# Nanobody mutations at the surface of a PIN domain nuclease

The target was a PIN domain nuclease from Candidatus Paceibacterota.

Target sequence: MKSYLLDTHAFLWWATNDDRMNVKTRRLLIDGQNVIYLSLCSAWEISLKQEKLKDFVVGISIKKLFSESQFKILPIELNHIAGLNKLPKIHKDPFDRLLASQAMSEELVLITNDKKLAEYPIETIIC

Starting nanobody binder, numbered sequentially along the chain: QVQLQESGGGLVQAGGSLRLSCAASGNSFAINGMGWYRQAPGKEREFVAAIISRIGADYADSVKGRFTISRDNAKNTVYLQMNSLKPEDTAVYYCASKLSRYWGQGTQVTVSS

Computed backbone of the complex, before any changes:
């Protein structure tokens, strides 16, 4: 039994039932034996994107989006931020880097559509 | 490739009701995340309501209790039931597919006093 961390796009694909998410990942997220985390890092990223990107997401509140998802909320802790220094410099996206650091620190499998995240010293599933 | 078509707008007296429809074609998943927006003359487009399949519905404070968003998967259609209409609700109403950035043409709603 493993614990998993959704990246921001994986969460949004799940929330909208987007058919771009593969069947294996959908089954993993439905399986009640799996522990699935959703990071406050993703809440921050979504909030910024709705502010900056005119057409990004319809205006459902972040509070409702997260409270109704039924995933476990992963807060951001100092060791996650400190852990950024241990990552190779593969991307410049601060949200992806923080999610990778959280996955490393908490020993979570990161669910992502970004193959560059698999280059970090973390276990990933491509969604 | 997704096309959205609004209908159901028109002229109505204050206190009346209208039901807007947004039919999606080209991609049956478009209605899984849909929203309604409105734009009055000289104002910016504002959020009215949204429905996301695994999350539920949400509303702007100005329409809570008066408007209800719903969907019919068999018809690939999202509805906005607008009750207790006020002159302030006068606007062009647009439906939009979340994340896919498809917009309808808009339908005019005019609420007379």
């Amino acid at each position: 039994m493993k614990s998993y961390l959704l990246d921001t796009h994986a969460f949004l694909w799940w929330a909208t039932n987007d058919d771009r998410m593969n069947v294996k990942t959908r089954r993993l997220l439905i399986d009640g034996q799996n522990v699935i985390y959703l990071s406050l890092c993703s809440a921050w990223e979504i909030s910024l994107k709705q502010e900056k990107l005119k057409d990004f997401v319809v205006g459902i509140s972040i509070k409702k989006l997260f409270s109704e998802s039924q995933f476990k909320i992963l807060p951001i802790e100092l060791n996650h931020i400190a852990g950024l220094n241990k990552l190779p410099k593969i991307h410049k996206d601060p949200f992806d880097r923080l999610l990778a650091s959280q996955a490393m620190s908490e020993e979570l499998v990161l669910i992502t559509n970004d193959k560059k995240l698999a280059e970090y010293p973390i276990e990933t599933i491509i969604c | 490739q997704v096309q959205l078509q609004e209908s159901g707008g028109g002229l109505v007296q204050a206190g009346g009701s209208l039901r807007l429809s947004c039919a999606a074609s080209g991609n049956s998943f478009a209605i899984n995340g849909m929203g309604w927006y409105r734009q009055a003359p000289g104002k910016e487009r504002e959020f009215v309501a949204a429905i996301i399949s695994r999350i539920g519905a949400d509303y702007a404070d100005s329409v809570k209790g008066r408007f209800t968003i719903s969907r019919d998967n068999a018809k690939n259609t999202v509805y906005l039931q607008m009750n207790s209409l006020k002159p302030e609700d006068t606007a062009v109403y647009y439906c939009a597919s979340k994340l896919s950035r498809y917009w309808g043409q808009g339908t005019q709603v005019t609420v007379s006093s």

All structures and binding outcomes here are predictions drawn from modeled interfaces, not measurements.

## CDR3 and the target loop around Val57

The first step made K98I in the binder's CDR3, where lysine lay against target Val57 and Val58. The mutation was predicted to boost binding greatly, and the variant became the template for further steps. Ile98 kept those contacts and added a backbone hydrogen bond with Val57, which binder Trp103 now also touched. A branched hydrocarbon probably suited the valines better than a flexible, charged side chain.

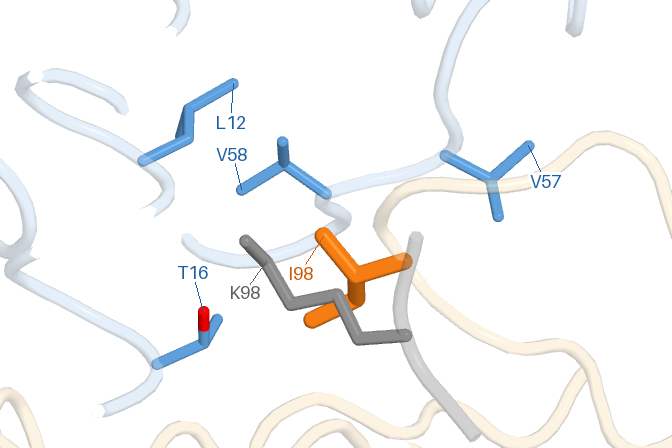
K98I beside target Leu12, Thr16, Val57 and Val58, with the old side chain gray, the new one orange and target residues blue. The close-ups each come from a single predicted structure, whose polar contacts are dashed; the description keeps to bonds found in a majority of the models.

L99R and R101S came next, replacing a leucine that touched target Leu12 and Thr16 and an arginine beside target Lys54 and Asp55. By the model, this variant was far less likely to bind. It could not be placed reliably. Charge near Leu12 may have been costly, although neither mutation was tested alone.

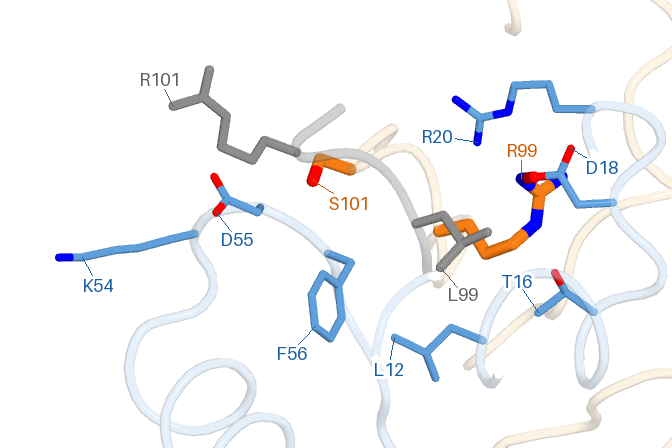
L99R and R101S near target Leu12, Thr16, Lys54 and Asp55.

## CDR1 and CDR2 along the target helices

G33N added a side chain in CDR1 where glycine only grazed target Thr16. This was predicted to diminish binding. Asn33 hydrogen-bonded to the Thr16 backbone, but binder Ile98 lost its bond with target Val57, and binder Ala50 left target Ile60. The added bulk may have disturbed the surrounding fit.

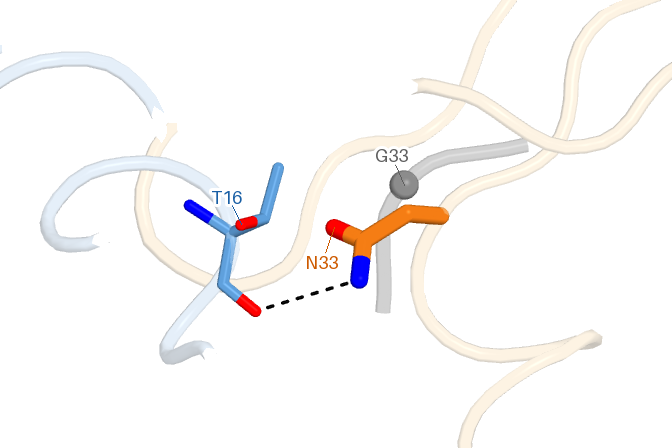
G33N next to target Thr16.

The following step combined I55Q and D58N in CDR2. Binder Ile55 had nestled among target Ala15, Ile60, Lys64, Leu65 and Glu68, while binder Asp58 touched Ile60 and Lys64 and hydrogen-bonded to the target's Ser61 backbone. Predicted binding fell sharply, and no dependable binding mode emerged. Losing a hydrophobic contact, or the negative charge near Lys64, could have been responsible.

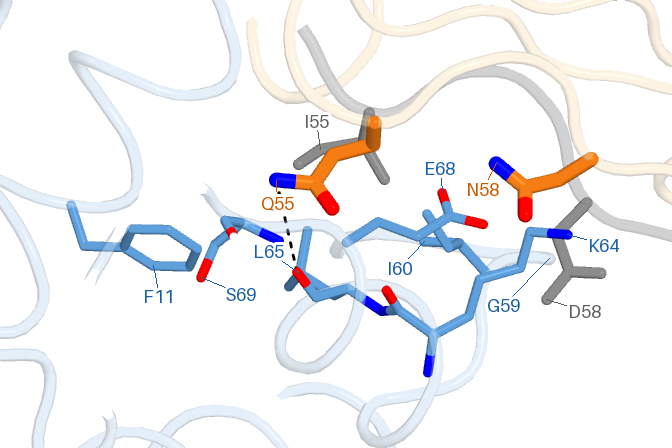
I55Q and D58N among target Ile60, Lys64, Leu65 and Glu68.

N32Q and D58W altered binder Asn32, which hydrogen-bonded to the backbone of target Thr16, and binder Asp58, which did likewise with target Ser61. The pair was predicted to diminish binding severely. Both new residues touched the target, but neither bond survived, and binder Ala50, Ile52 and Ile55 all parted from target Ile60. Short polar side chains may have fitted these sites better.

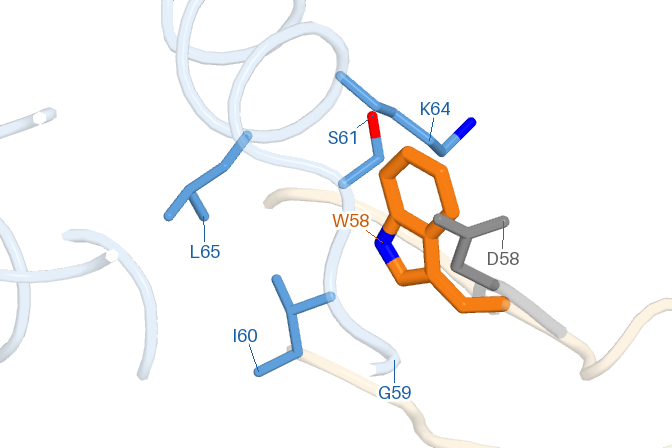
D58W near target Ile60, Ser61 and Lys64.

R54M replaced a CDR2 arginine that hydrogen-bonded to target Asn17 and to the backbones of target Trp14 and Ala15. The model made this variant less likely to bind. Met54 still lay against Trp14 and Ala15 and kept the backbone-to-backbone bond with Ala15. The bonds to Trp14 and Asn17 disappeared, probably because methionine's side chain lacks a hydrogen-bond donor.

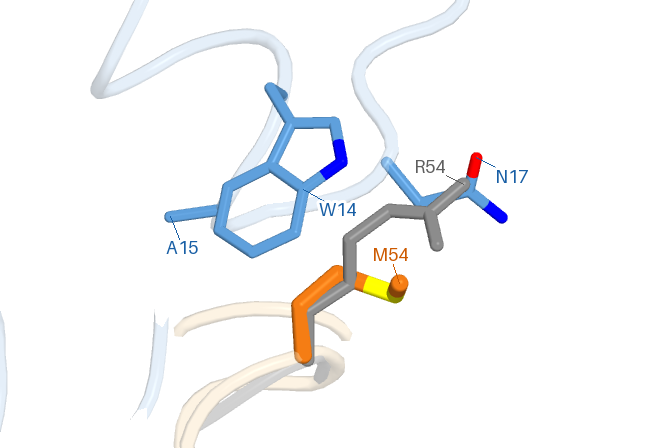
R54M beside target Trp14, Ala15 and Asn17.

I55L exchanged one isomer for another against target Ala15, Ile60, Lys64, Leu65 and Glu68. A large drop in binding was predicted. Leu55 reached target Trp14 and Ser69 but gave up Ile60 and Lys64. Because hydrophobicity hardly changed, the site appeared to depend on shape too, favoring isoleucine's branch close to the backbone.

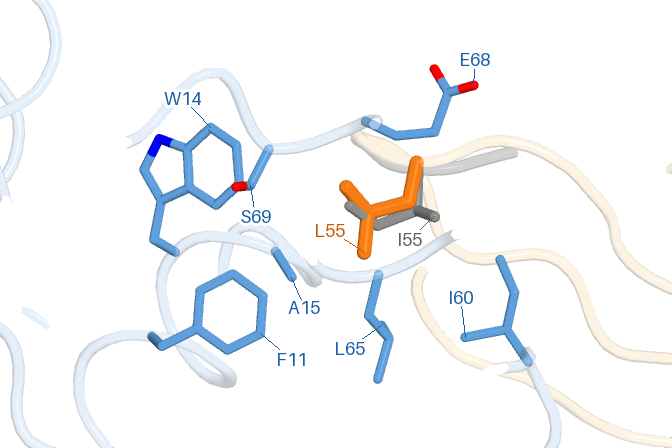
I55L among target Trp14, Ala15, Ile60, Leu65, Glu68 and Ser69.

G33I returned to the binder glycine that skimmed target Thr16. The variant was much less likely to bind, by the model, and had no trustworthy placement. Polar and hydrophobic replacements had now both fared poorly, suggesting a shortage of room or a need for glycine's flexibility.

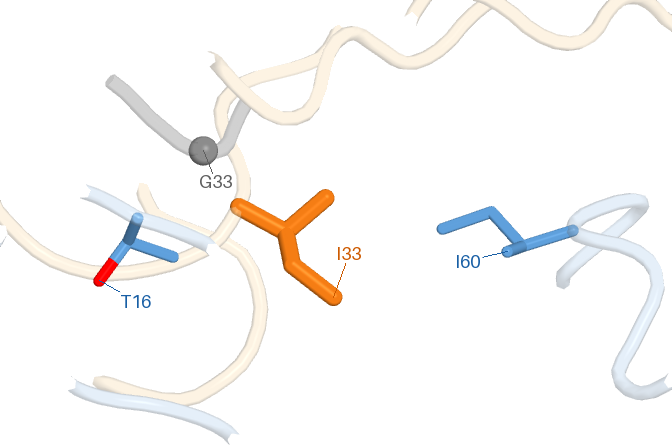
G33I near target Thr16 and Ile60.

## The CDR1 edge near target Asp19

F29L replaced a binder phenylalanine in faint contact with target Asp19. Predicted binding was essentially unchanged, and the template was retained. Leu29 rested more fully against Asp19, but a hydrocarbon presumably gained little from meeting a charged residue.

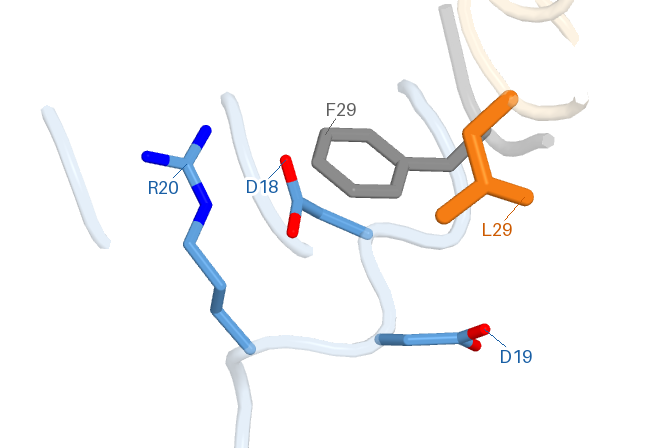
F29L beside target Asp18, Asp19 and Arg20.

F29S put a small polar residue in place of the same ring at the fringe of target Asp19. This was predicted to boost binding, and Ser29 entered the template. It only brushed target Thr16, Asn17 and Asp19, so contacts did not explain the gain. Serine may simply have been easier to accommodate along this polar edge.

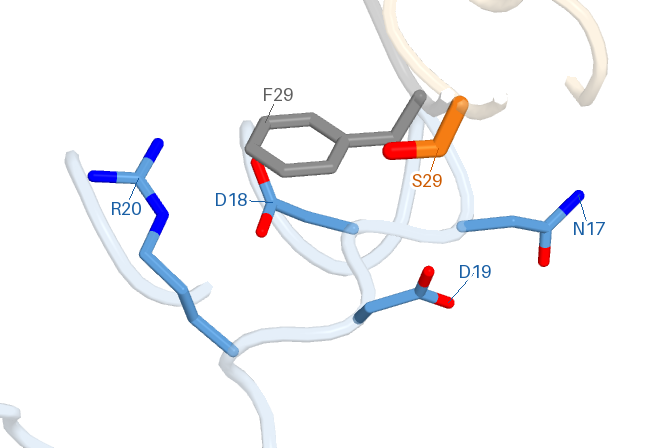
F29S near target Asn17, Asp18, Asp19 and Arg20.

## CDR3 and the CDR2 contact with target Ile60

S100G and R101N changed a binder serine that lightly touched target Val57 and the arginine against target Asp55. The resulting design was more likely to bind, by the model, and both mutations were carried forward. Gly100 grazed Asp55, while Asn101 formed a backbone-to-backbone hydrogen bond with it. Glycine's flexibility may have helped the backbones meet, but the two contributions could not be separated.

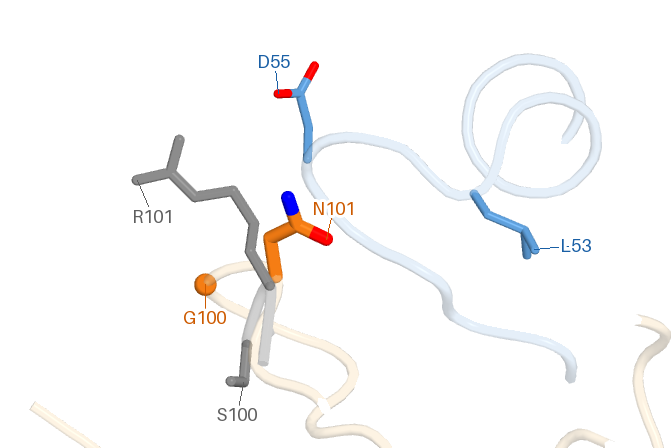
S100G and R101N beside target Leu53 and Asp55.

I52F enlarged a CDR2 residue seated against target Ala15, Thr16 and Ile60. It was predicted to diminish binding strongly. Phe52 additionally reached target Leu65, but binder Tyr37 lost its hydrogen bond to target Gln50, and both Tyr37 and binder Arg45 left target Leu53. The ring may have shifted the nanobody enough to loosen these framework contacts.

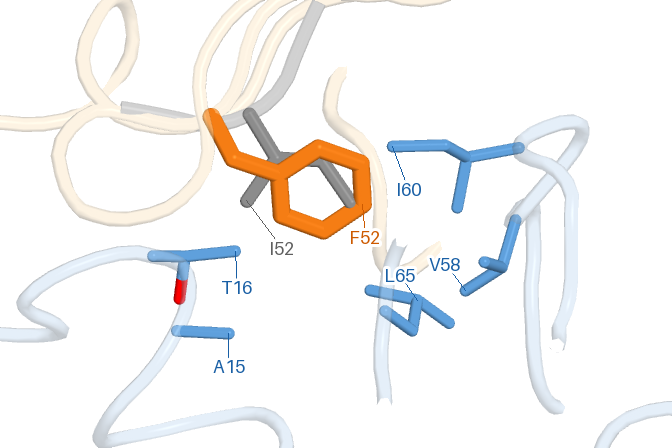
I52F among target Ala15, Thr16, Val58, Ile60 and Leu65.

L99Y and N101Y replaced the binder leucine against target Leu12 and the asparagine bonded to the backbone of target Asp55. Weaker binding was predicted. Tyr99 hydrogen-bonded to target Thr16 and Asp18 but left Leu12, and Tyr101 touched target Lys54 and Asp55 without the backbone bond. Binder Tyr37 also lost its bond to the target's Val57 backbone. The new polar contacts apparently did not repay these losses.

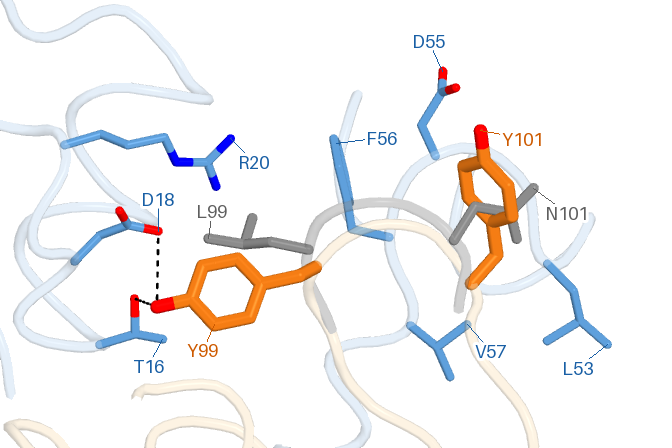
L99Y and N101Y near target Thr16, Asp18, Asp55 and Val57.

## Contacts across the three CDRs

I55E introduced an acid where the binder's isoleucine met target Ala15, Ile60, Lys64, Leu65 and Glu68. By the model, binding became far less likely. The complex was too uncertain to read, but a carboxylate would plausibly be ill suited to both the hydrophobic residues and Glu68.

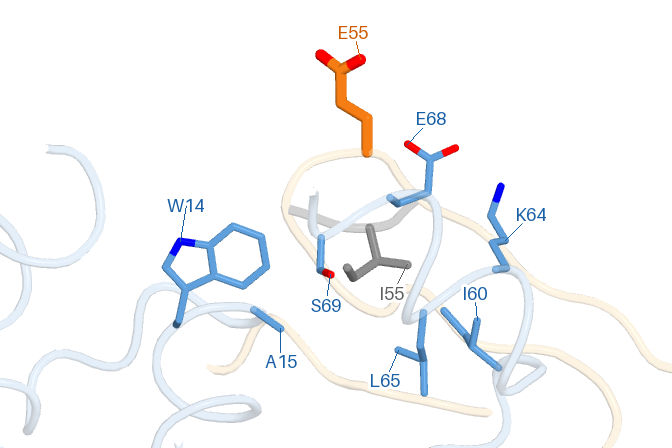
I55E laid onto the template's pose, near target Ala15, Ile60, Lys64, Leu65 and Glu68.

N32L and I55N together replaced the binder's hydrogen-bonding partner for target Thr16 and the isoleucine against target Ile60 and Leu65. The combination was predicted to diminish binding greatly, with no reliable arrangement found. Leucine cannot make the side-chain hydrogen bond, and asparagine offers little hydrophobic surface, so either could have contributed.

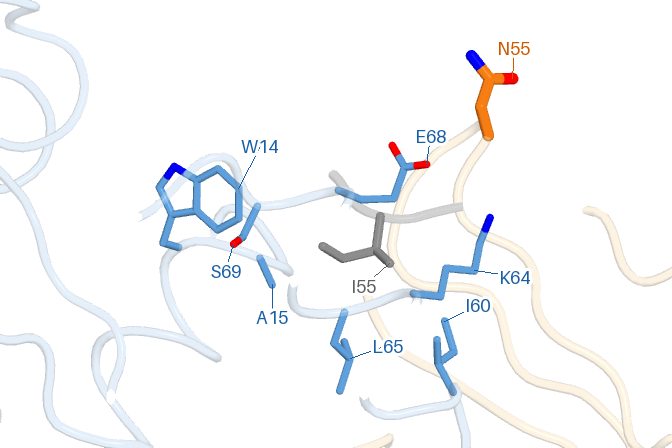
I55N laid onto the template's pose, among target Ala15, Ile60, Leu65 and Glu68.

S29F and I98K restored two starting residues. Binder Ser29 had skimmed target Asp19, while binder Ile98 touched target Thr16, Val57 and Val58 and bonded to the Val57 backbone. This variant was far less likely to bind, by the model, and its position on the target was unresolved. The result agreed with the earlier single mutations at both sites.

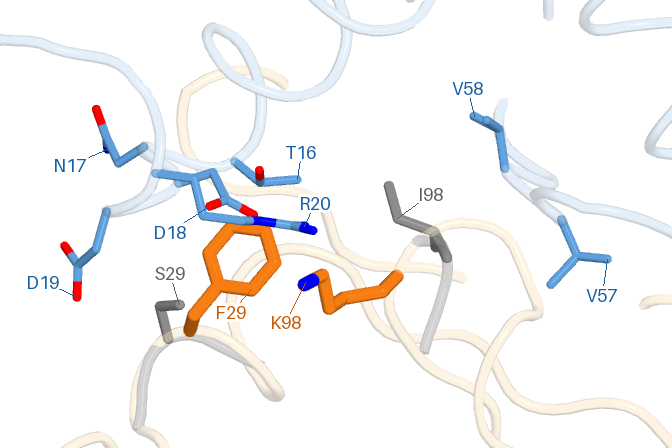
S29F and I98K laid onto the template's pose, near target Thr16, Asp19, Val57 and Val58.

S53D and D58E changed a binder serine hydrogen-bonded to target Asn17 and the Ala15 backbone, and the aspartate bonded to target Ser61. Predicted binding stayed about level, and the template stood. Asp53 traded the serine's bonds for contact with target Thr16, while Glu58 preserved the bonds to Ser61. The longer acid seemed an adequate substitute, although opposing effects could have canceled.

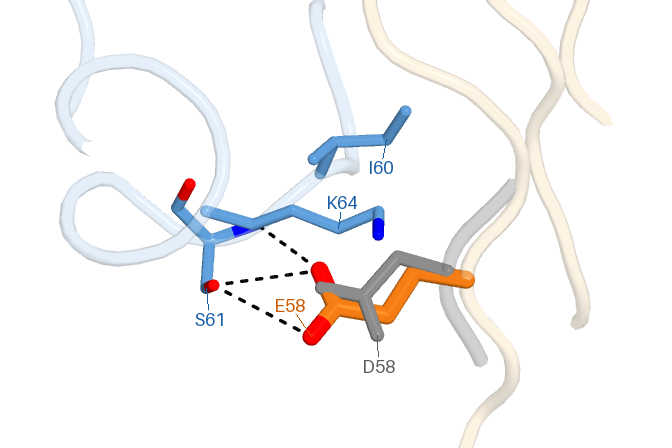
D58E beside target Ile60, Ser61 and Lys64.

G33H and R54W placed rings at the binder glycine near target Thr16 and the arginine bonded to target Trp14, Ala15 and Asn17. A steep loss of binding was predicted, and the model gave no credible placement. Crowding and lost hydrogen bonds were both plausible causes, given the single mutations at these positions.

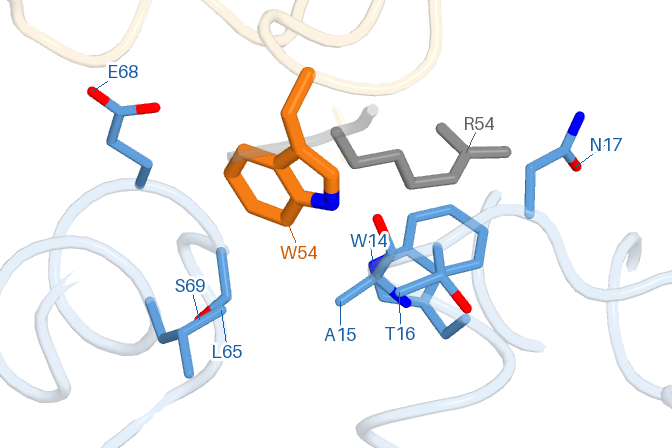
R54W near target Trp14, Ala15, Thr16 and Asn17.

I52V and S53V altered the binder isoleucine against target Ala15, Thr16 and Ile60 and the serine bonded to Ala15 and target Asn17. The pair was predicted to boost binding and joined the template. Val52 kept Ala15 and Ile60, Val53 took up Thr16, and binder Ala50 gained target Gly59. The serine's bonds were lost, as was that between binder Tyr37 and target Val57. A better hydrophobic fit may have outweighed those losses, though neither valine could be credited alone.

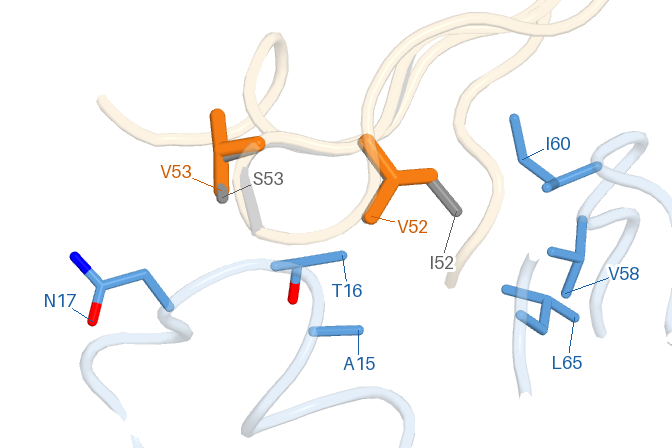
I52V and S53V among target Ala15, Thr16, Asn17, Val58, Ile60 and Leu65.

## The assembled interface

The best design carried F29S, I52V, S53V, K98I, S100G and R101N. By the model, it was far more likely to bind than the starting nanobody, and its interface was predicted with confidence.

Final sequence: QVQLQESGGGLVQAGGSLRLSCAASGNSSAINGMGWYRQAPGKEREFVAAIVVRIGADYADSVKGRFTISRDNAKNTVYLQMNSLKPEDTAVYYCASILGNYWGQGTQVTVSS

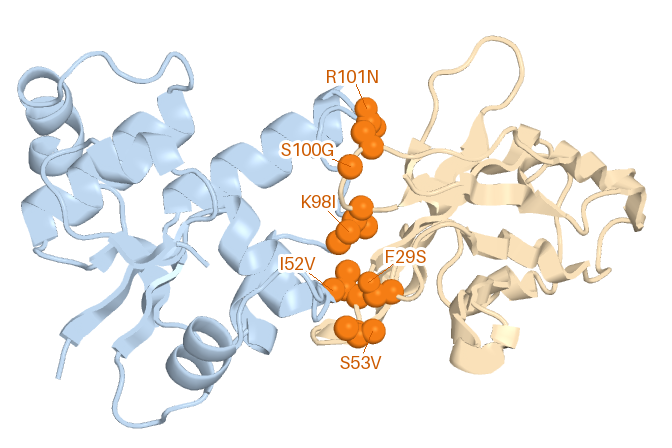
The final complex, with the target pale blue, the binder pale orange and side chains that differ from the start as orange spheres.

The predictions favored compact hydrophobic side chains at the center of the interface: binder Ile98 against target Val57 and Val58, Leu99 against target Leu12, Val52 and Val53 over target Ala15, Thr16 and Ile60, and specifically isoleucine at binder position 55, beside target Leu65. Binder Tyr37, Arg45, Phe47 and Trp103, never varied, supplied framework contacts along the target stretch from Gln50 to Gly59.

Around this center, the model favored hydrogen bonding from binder Arg54 to target Trp14, Ala15 and Asn17, from binder Asn32 to target Thr16, and from an acid at binder position 58 to target Ser61. The evidence for the latter two came only from paired mutations. Serine was preferred at binder position 29, as was the combination of Gly100 and Asn101 in CDR3.

The predictions argued against any side chain at binder position 33, an aromatic ring at 52, leucine or polar residues at 55, and lysine at 98. New contacts generally did not help when they displaced existing backbone hydrogen bonds and hydrophobic packing together.